User: The target is the ribosomal silencing factor RsfS from Acanthopleuribacteraceae.

Target sequence: MHTEELLQFVISIAEEFKAVDLKTLHITEKCSFTDYFVIMTGTSTTHIQSIAEEITLRCKKAGHRPTDVEGMSKGEWTLIDFGDVVVHIFSAEKREFYNLEEIWKQIEAPDLDRELAVGQQVAER

Starting nanobody, numbered sequentially along the chain: QVQLVESGGGSVQAGGSLRLSCAASGRLFSFAVMAWFRQAPGKERENVAVITMSGSSTYYAESVKGRFTISRDNAKNTVYLQMNSLKPEDTAVYYCAADLPGFSVVRSEGEYEYWGQGTQVTVSS

The two are predicted to dock like this:
Amino acid sequence: MHTEELLQFVISIAEEFKAVDLKTLHITEKCSFTDYFVIMTGTSTTHIQSIAEEITLRCKKAGHRPTDVEGMSKGEWTLIDFGDVVVHIFSAEKREFYNLEEIWKQIEAPDLDRELAVGQQVAER
Amino acid sequence: QVQLVESGGGSVQAGGSLRLSCAASGRLFSFAVMAWFRQAPGKERENVAVITMSGSSTYYAESVKGRFTISRDNAKNTVYLQMNSLKPEDTAVYYCAADLPGFSVVRSEGEYEYWGQGTQVTVSS
């Protein structure tokens, strides 16, 4: 499955399970380790965990096993790493408090420029 | 999953300097809050320094402020502790720890899921 197909599949699952404020950032030109962030909000710890479990399960069945999942037990900020797509599932409180700016600063870090030499660049978006 | 491996410990005379390194495994290191803790013989483990995922915020224990500097290189998955003006009281095993995913400074060791095995620092008079 191509990256764009995986992206749309993840989005469709998130929408079916009623994720809130779904946002996609296309970061291929800014980051060497992934192409997309998919960011969404769950309304409770259980909802965040359910969204993450369904995304993981259905993507595995479609041949896309995540390489890593972090933050599942706390259910406040869960990360699912598919390689080309990284999924972020936040509580509303943590999404606002932790500020998407911190994630954005990480994407634009100068050391990423050194890792992206000649082939890719961290740029404004 | 994240594995952490500390290095750079050793013996030094008071007034000297050492730089500790913490090499992290895993693609999601960039989303971790990283910390250094230390444990002197017969004492409780204590937080020494903390750095947020982007490096935008840091914390230092009062006993090391102005002498120690925490930094990170996300492209190399590495956290550093530069220790200057070392004192015999700094003698301890130093541990690297990660809160993943994390945005904010947290000082309690219970908030850190991932730990290295530690590196010994010995400061002689």

Expert: All structures and binding effects here are computed predictions, not measurements.

User: What happens with Asp99Ile and Tyr114Asp in the binder's CDR3?

Expert: The design ranks far worse than the start, which stays the reference. Asp99 forms a salt bridge with target Lys74, while Tyr114 hydrogen bonds to and rests against target Glu70. The variant has no reliable pose, but isoleucine cannot keep the bridge, and aspartate may repel Glu70. Either edit could be responsible.

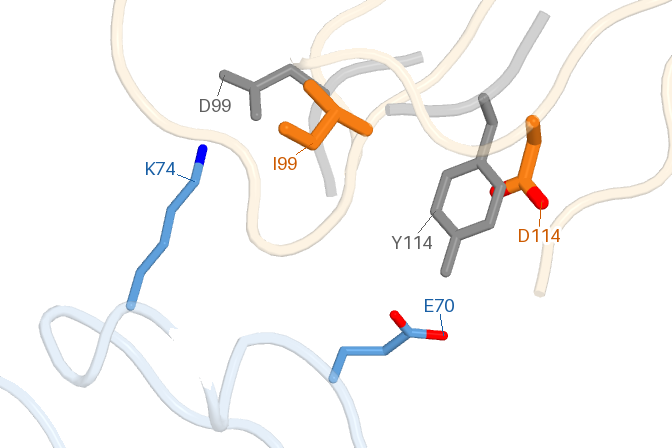
Asp99Ile and Tyr114Asp, with old side chains in gray, new ones in orange, and target Glu70 and Lys74 in blue. Dashes in these pictures mark polar contacts in a single prediction; the description keeps to bonds found in a majority of the models.

User: And Tyr114Arg alone?

Expert: Predicted binding is improved, and this becomes the reference. Arginine replaces tyrosine's contacts with target Glu70 by a salt bridge. The pose shifts too: the binder's Val2 backbone hydrogen bonds to Glu70, and its Glu113 leaves that like charge and bonds to target Ser73. Better charge matching around Glu70 is the likely benefit.

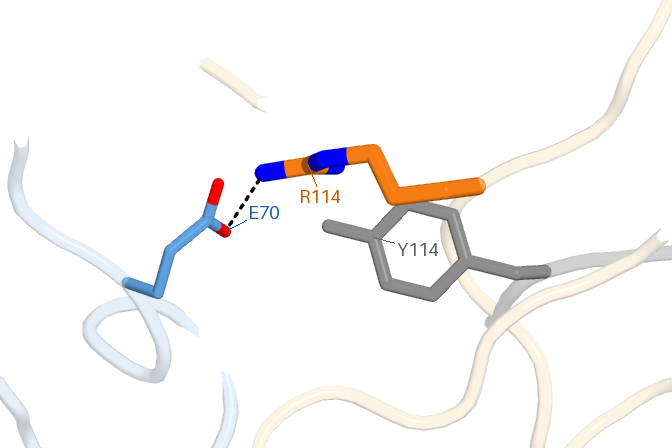
Tyr114Arg beside target Glu70.

User: What does Leu28Asn do in CDR1?

Expert: It is predicted to diminish binding sharply. Leu28 lies against target Asp68, Glu70, Leu79 and Asp81, all on strands. Asparagine still touches Leu79 and hydrogen bonds to both aspartates, but the other packing goes, and binder Pro101 loses contact with Leu79. The new bonds probably cannot repay the lost packing and the cost of stripping water from polar groups.

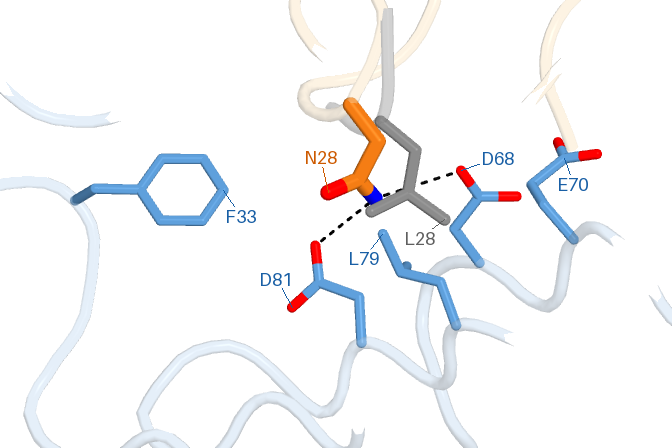
Leu28Asn among target Asp68, Glu70, Leu79 and Asp81.

User: How about Phe31Trp with Leu100Lys?

Expert: That pair ranks far worse. In the reference, Phe31 of CDR1 sits in a largely hydrophobic patch including target Phe33, Phe37, Trp77, Leu79 and His88, and Leu100 of CDR3 leans on target Glu70. The variant cannot be placed with confidence. Tryptophan may be too bulky for the patch, but its effect cannot be separated from lysine's.

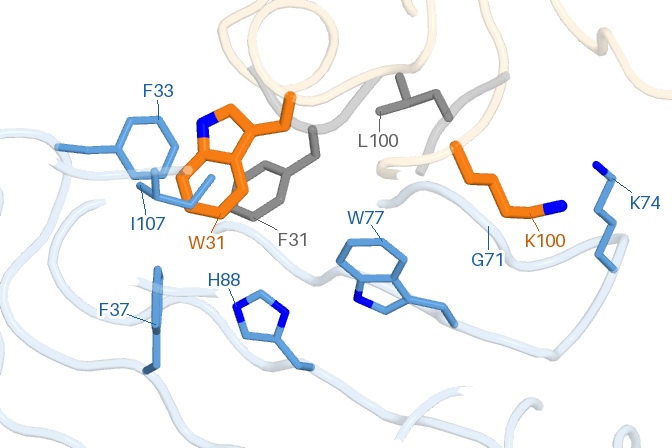
Phe31Trp and Leu100Lys laid onto the reference pose, near target Phe33, Phe37, Lys74, Trp77 and His88.

User: What about Ser54Lys in CDR2?

Expert: Predicted binding is essentially unchanged, so the edit is not kept. Ser54 only grazes the target's Gln106, Pro110 and Arg114, and lysine finds no lasting partner, so little seems to be lost or gained.

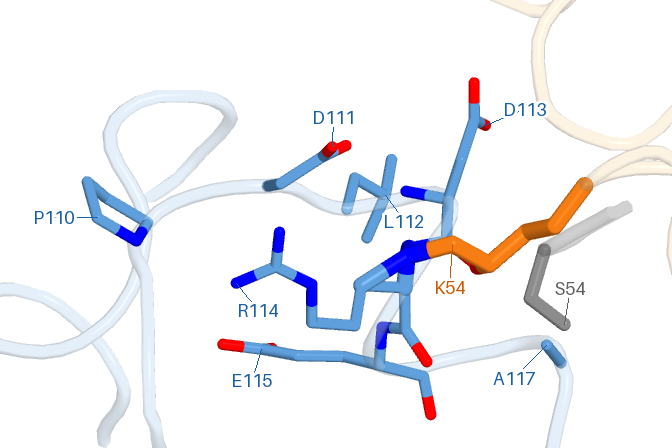
Ser54Lys with target Pro110, Asp113, Arg114 and Ala117.

User: And Asp99Gly?

Expert: This is expected to hurt badly. Glycine removes the carboxylate that pairs with target Lys74, and no dependable pose emerges. As a lone edit, it shows that Asp99 matters to the prediction, probably through the salt bridge, although glycine could also loosen CDR3.

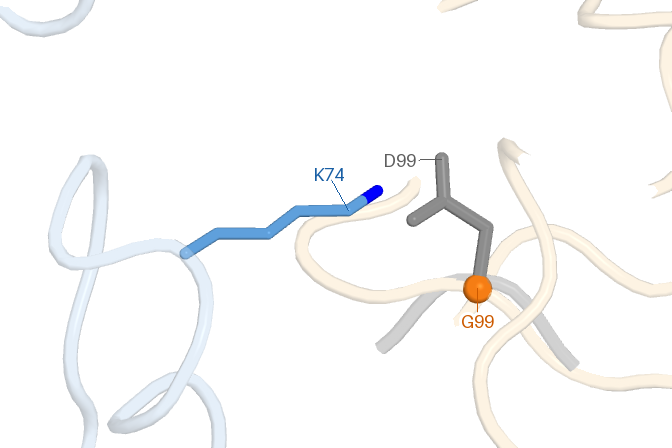
Asp99Gly overlaid on the reference pose beside target Lys74.

User: How do Leu100Gln and Pro101Gly fare together?

Expert: Predicted binding is greatly reduced. Both original residues contact target Glu70, and Pro101 also meets target Trp77 and Leu79. The variant's placement is uncertain. Trading nonpolar surface and a rigid ring for a polar side chain and a flexible backbone plausibly undoes the loop's fit, though each edit's share is unknown.

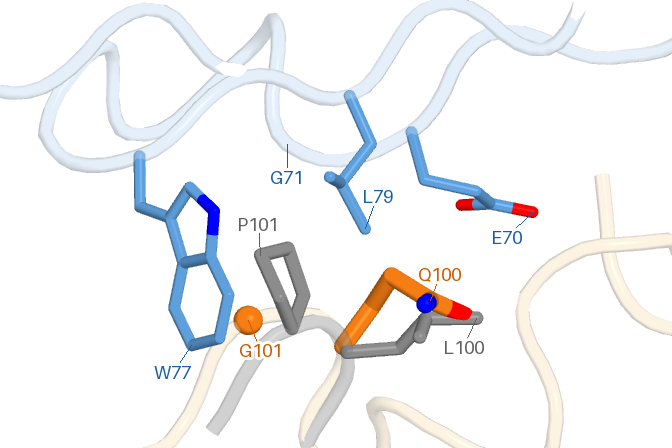
Leu100Gln and Pro101Gly on the reference pose, with target Glu70, Gly71, Trp77 and Leu79.

User: What comes of Glu113Gln in CDR3?

Expert: It ranks worse than the reference. Glu113 hydrogen bonds to Ser73 in a target loop, whereas glutamine loses that bond and merely brushes target Lys74. The two side chains are similar in size, which suggests the charged carboxylate is the better partner for this loop.

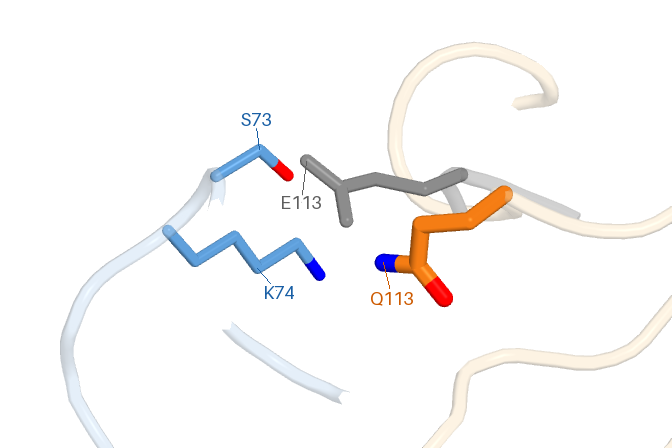
Glu113Gln next to target Ser73 and Lys74.

User: And Gly102Met with Glu113Arg?

Expert: Together they are predicted to diminish binding severely. Gly102 lightly touches target Trp77 and Glu113 bonds to target Ser73, but the variant gives no trustworthy pose to compare. Methionine might crowd the loop, or arginine might lose the bond and repel target Lys74.

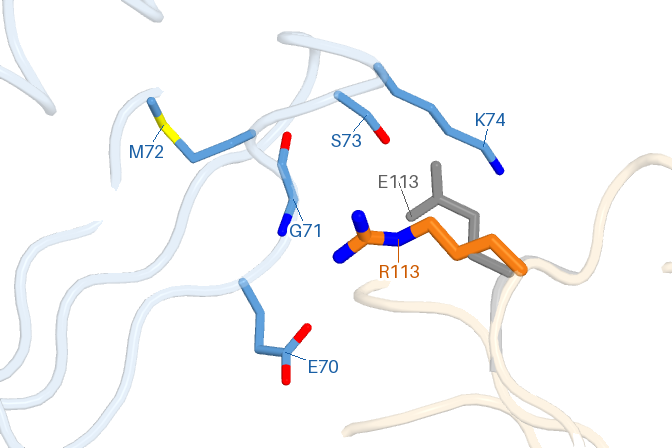
Glu113Arg superposed on the reference pose, near target Glu70, Ser73 and Lys74.

User: What about Arg27Phe with Asp99Glu?

Expert: This design ranks far worse. Arg27 in CDR1 forms a salt bridge with target Asp81 and hydrogen bonds to the backbone of target Phe33 and Gly83, none of which a phenyl ring can do. Glutamate keeps Asp99's charge, but its extra length may misalign the bridge to target Lys74. Without a reliable pose, both explanations are tentative.

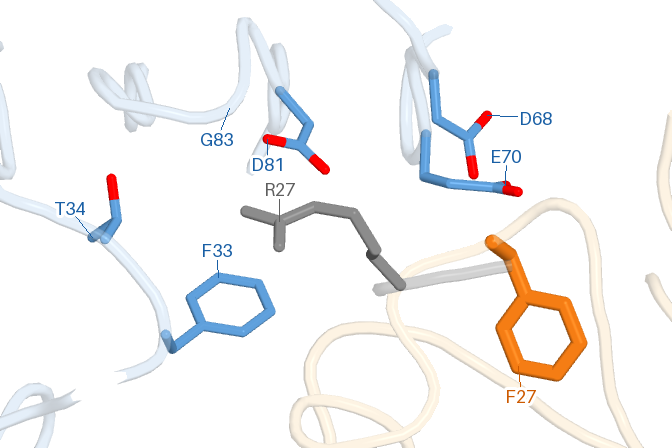
Arg27Phe laid onto the reference pose, with target Phe33, Asp81 and Gly83.

User: What does Pro101Tyr do on its own?

Expert: It is expected to hurt a great deal. Pro101 in CDR3 fits its compact ring against target Glu70, Trp77 and Leu79, and with tyrosine there the binder has no well-defined position on the target. The much larger side chain may not fit against these strands, and the loop also loses the backbone restraint that proline supplies.

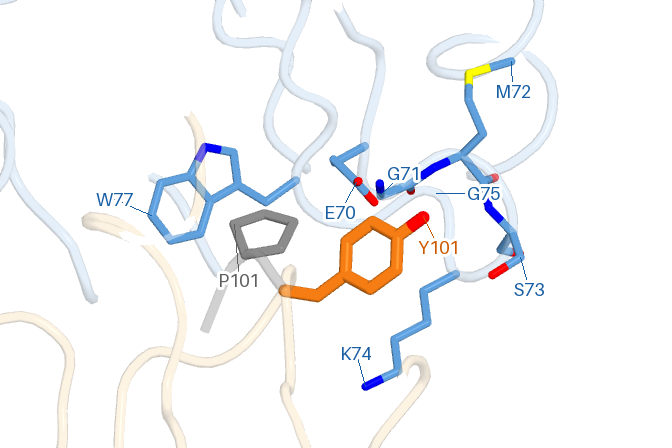
Pro101Tyr overlaid on the reference pose, near target Glu70, Gly71, Lys74 and Trp77.

User: How do Ser30Met and Leu100Ile do?

Expert: They are predicted to boost binding, and both join Tyr114Arg in the reference. Ser30 in CDR1 scarcely reaches target Ile107, while methionine settles against target Phe33. Isoleucine rests on target Glu70 as leucine does, and binder Arg27 stops packing against target Asp81 but keeps the salt bridge. The new nonpolar contact is a plausible source of the gain, but neither edit is tested alone.

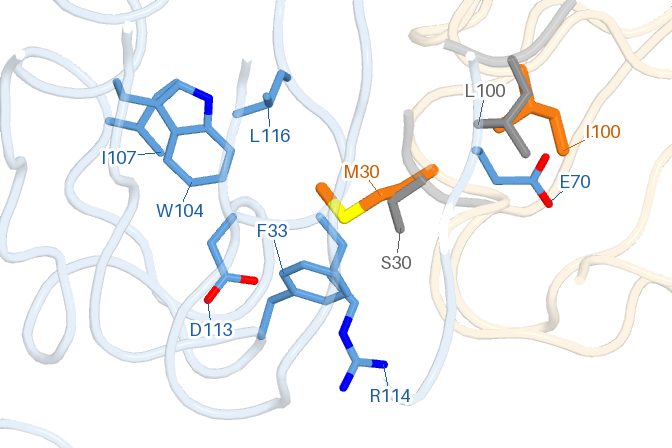
Ser30Met and Leu100Ile with target Phe33, Glu70 and Ile107.

User: What happens when Leu28Asn is paired with Ser57Tyr?

Expert: The design ranks far worse than the new reference. Asparagine again trades most of leucine's packing for hydrogen bonds to target Asp68 and Asp81, and binder Pro101 again loses target Leu79. In CDR2, Ser57 has no regular partner, whereas tyrosine reaches target Ala117. Binder Arg107 also gains a salt bridge with target Glu124, and binder Arg27 regains its packing against Asp81. Since Leu28Asn alone also ranks far worse, it is the likely cause, and the added contacts apparently cannot offset it.

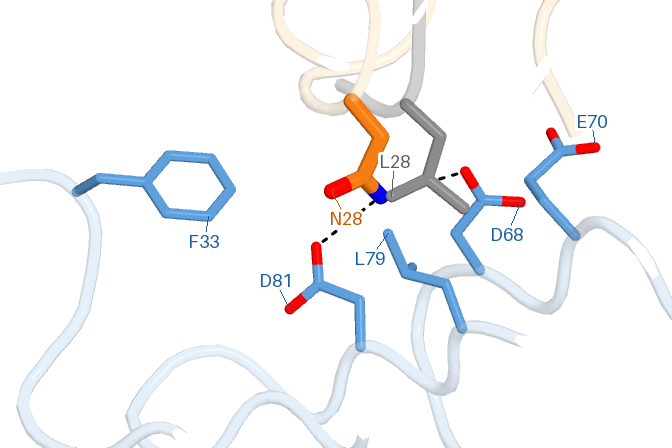
Leu28Asn with target Phe33, Asp68, Glu70, Leu79 and Asp81.

User: And Ser56Asn in CDR2?

Expert: Predicted binding is about unchanged, and the reference stays as it is. Ser56 just skims target Gly119, and asparagine makes no consistent contact. The pose shifts, but this position seems to contribute little with either side chain.

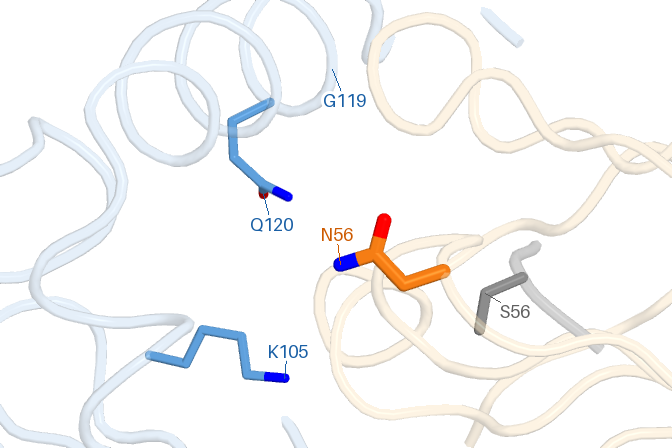
Ser56Asn near target Lys105, Gly119 and Gln120.

User: How does Glu111Gln in CDR3 fare?

Expert: It ranks about the same and is not carried forward. Glu111 holds target Lys74 through both a backbone hydrogen bond and a salt bridge. In a shifted pose, glutamine keeps the backbone bond and replaces the bridge with a side-chain hydrogen bond. The charge here appears dispensable, perhaps because the amide still engages the lysine and binder Asp99 still offers it a negative partner.

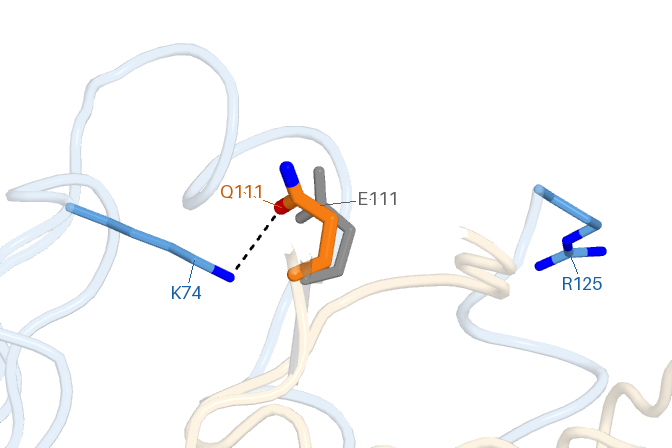
Glu111Gln beside target Lys74 and Arg125.

User: What about Ile100Tyr with Phe103Pro?

Expert: Predicted binding is strongly reduced. Tyrosine keeps isoleucine's contact with target Glu70 and adds a backbone-to-backbone hydrogen bond with target Gly71. Phe103, also in CDR3, nestles among target Trp77, Phe90, Lys94 and Tyr98, and proline gives up all that packing, retaining only a backbone hydrogen bond to Tyr98. Elsewhere, binder Met53 gains contact with Tyr98 and binder Pro101 loses Glu70. Removing the phenyl ring from its aromatic surroundings is the likeliest cost, although the two edits are not separated.

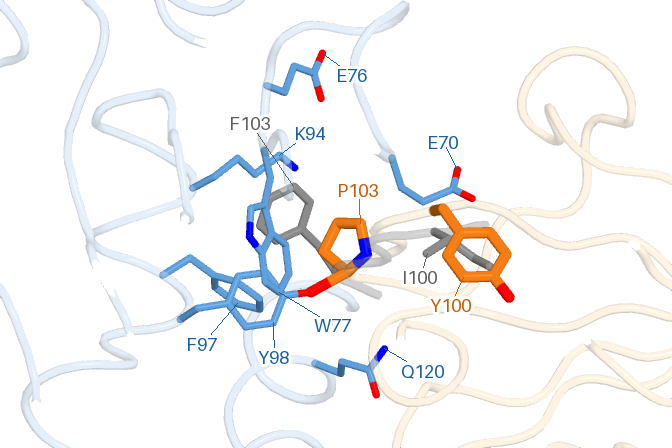
Ile100Tyr and Phe103Pro with target Glu70, Trp77, Lys94 and Tyr98.

User: What comes of Arg27Ser with Ser56Gly?

Expert: The pair is expected to hurt. Serine at binder position 27 still touches target Phe33, but it loses arginine's salt bridge with target Asp81 and its hydrogen bonds to the backbone of target Phe33 and Gly83. Glycine at binder position 56 gives up only a faint contact with target Gly119. The contacts point to the missing arginine as the more probable cause.

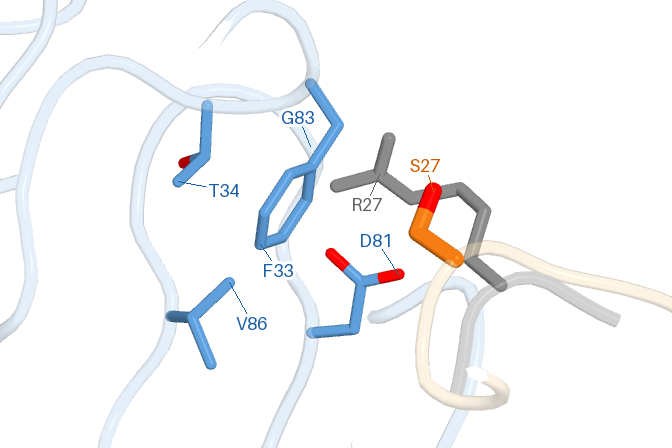
Arg27Ser near target Phe33, Asp81 and Gly83.

User: And Leu28Pro with Gly102Phe?

Expert: This combination ranks far worse. In the reference, Leu28 spans target Asp68, Glu70, Leu79 and Asp81, and Gly102 sits at the edge of target Trp77. The variant's pose is too uncertain for its contacts to explain the result. Proline could shrink the packing surface and distort CDR1, while phenylalanine may need more room than CDR3 has at that spot.

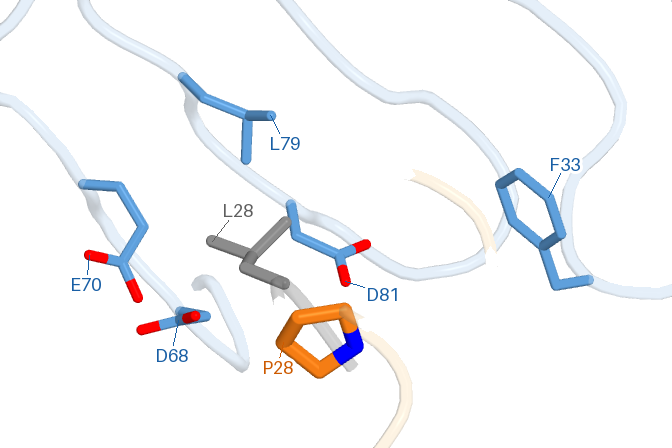
Leu28Pro superposed on the reference pose, among target Asp68, Glu70, Leu79 and Asp81.

User: Which design is best overall?

Expert: It is the one carrying Ser30Met, Leu100Ile and Tyr114Arg. It ranks far better than the start, and its interface is predicted with moderate confidence.

Final sequence: QVQLVESGGGSVQAGGSLRLSCAASGRLFMFAVMAWFRQAPGKERENVAVITMSGSSTYYAESVKGRFTISRDNAKNTVYLQMNSLKPEDTAVYYCAADIPGFSVVRSEGEYERWGQGTQVTVSS

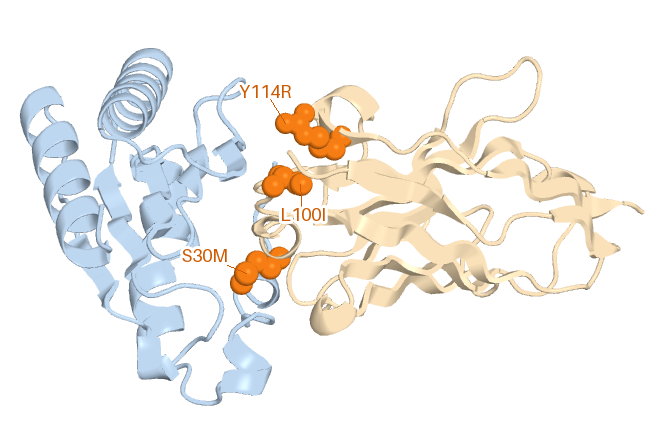
The whole final complex, with the target in pale blue, the binder in pale orange, and the side chains from Ser30Met, Leu100Ile and Tyr114Arg as orange spheres.

User: What does this target want from a binder?

Expert: The predictions favor a closely fitted nonpolar core built from CDR1 and CDR3. Binder Leu28, Phe31 and Pro101 cover the strands around target Trp77 and Leu79, and binder Phe103 supplies an aromatic ring between Trp77 and target Tyr98. Methionine at binder position 30, against target Phe33, and isoleucine at binder position 100, against target Glu70, are favored as a pair.

Around that core, they favor matched charges and polar partners: binder Arg27 with target Asp81, binder Asp99 with target Lys74, binder Arg114 with target Glu70, and binder Glu113 with target Ser73. Binder position 111 accepts a neutral amide that still bonds to Lys74, and the single edits at binder positions 54 and 56 make little difference.

They disfavor swapping binder Leu28 for polar asparagine despite the acidic residues around it, removing the carboxylate at binder position 99 or 113, and replacing binder Pro101. Designs that enlarge binder Phe31 or Gly102, or remove Arg27 or Phe103, also rank worse, though that evidence comes only from paired edits. Overall, the predictions favor keeping the core's packing intact and matching the charges around it over trading that packing for extra hydrogen bonds.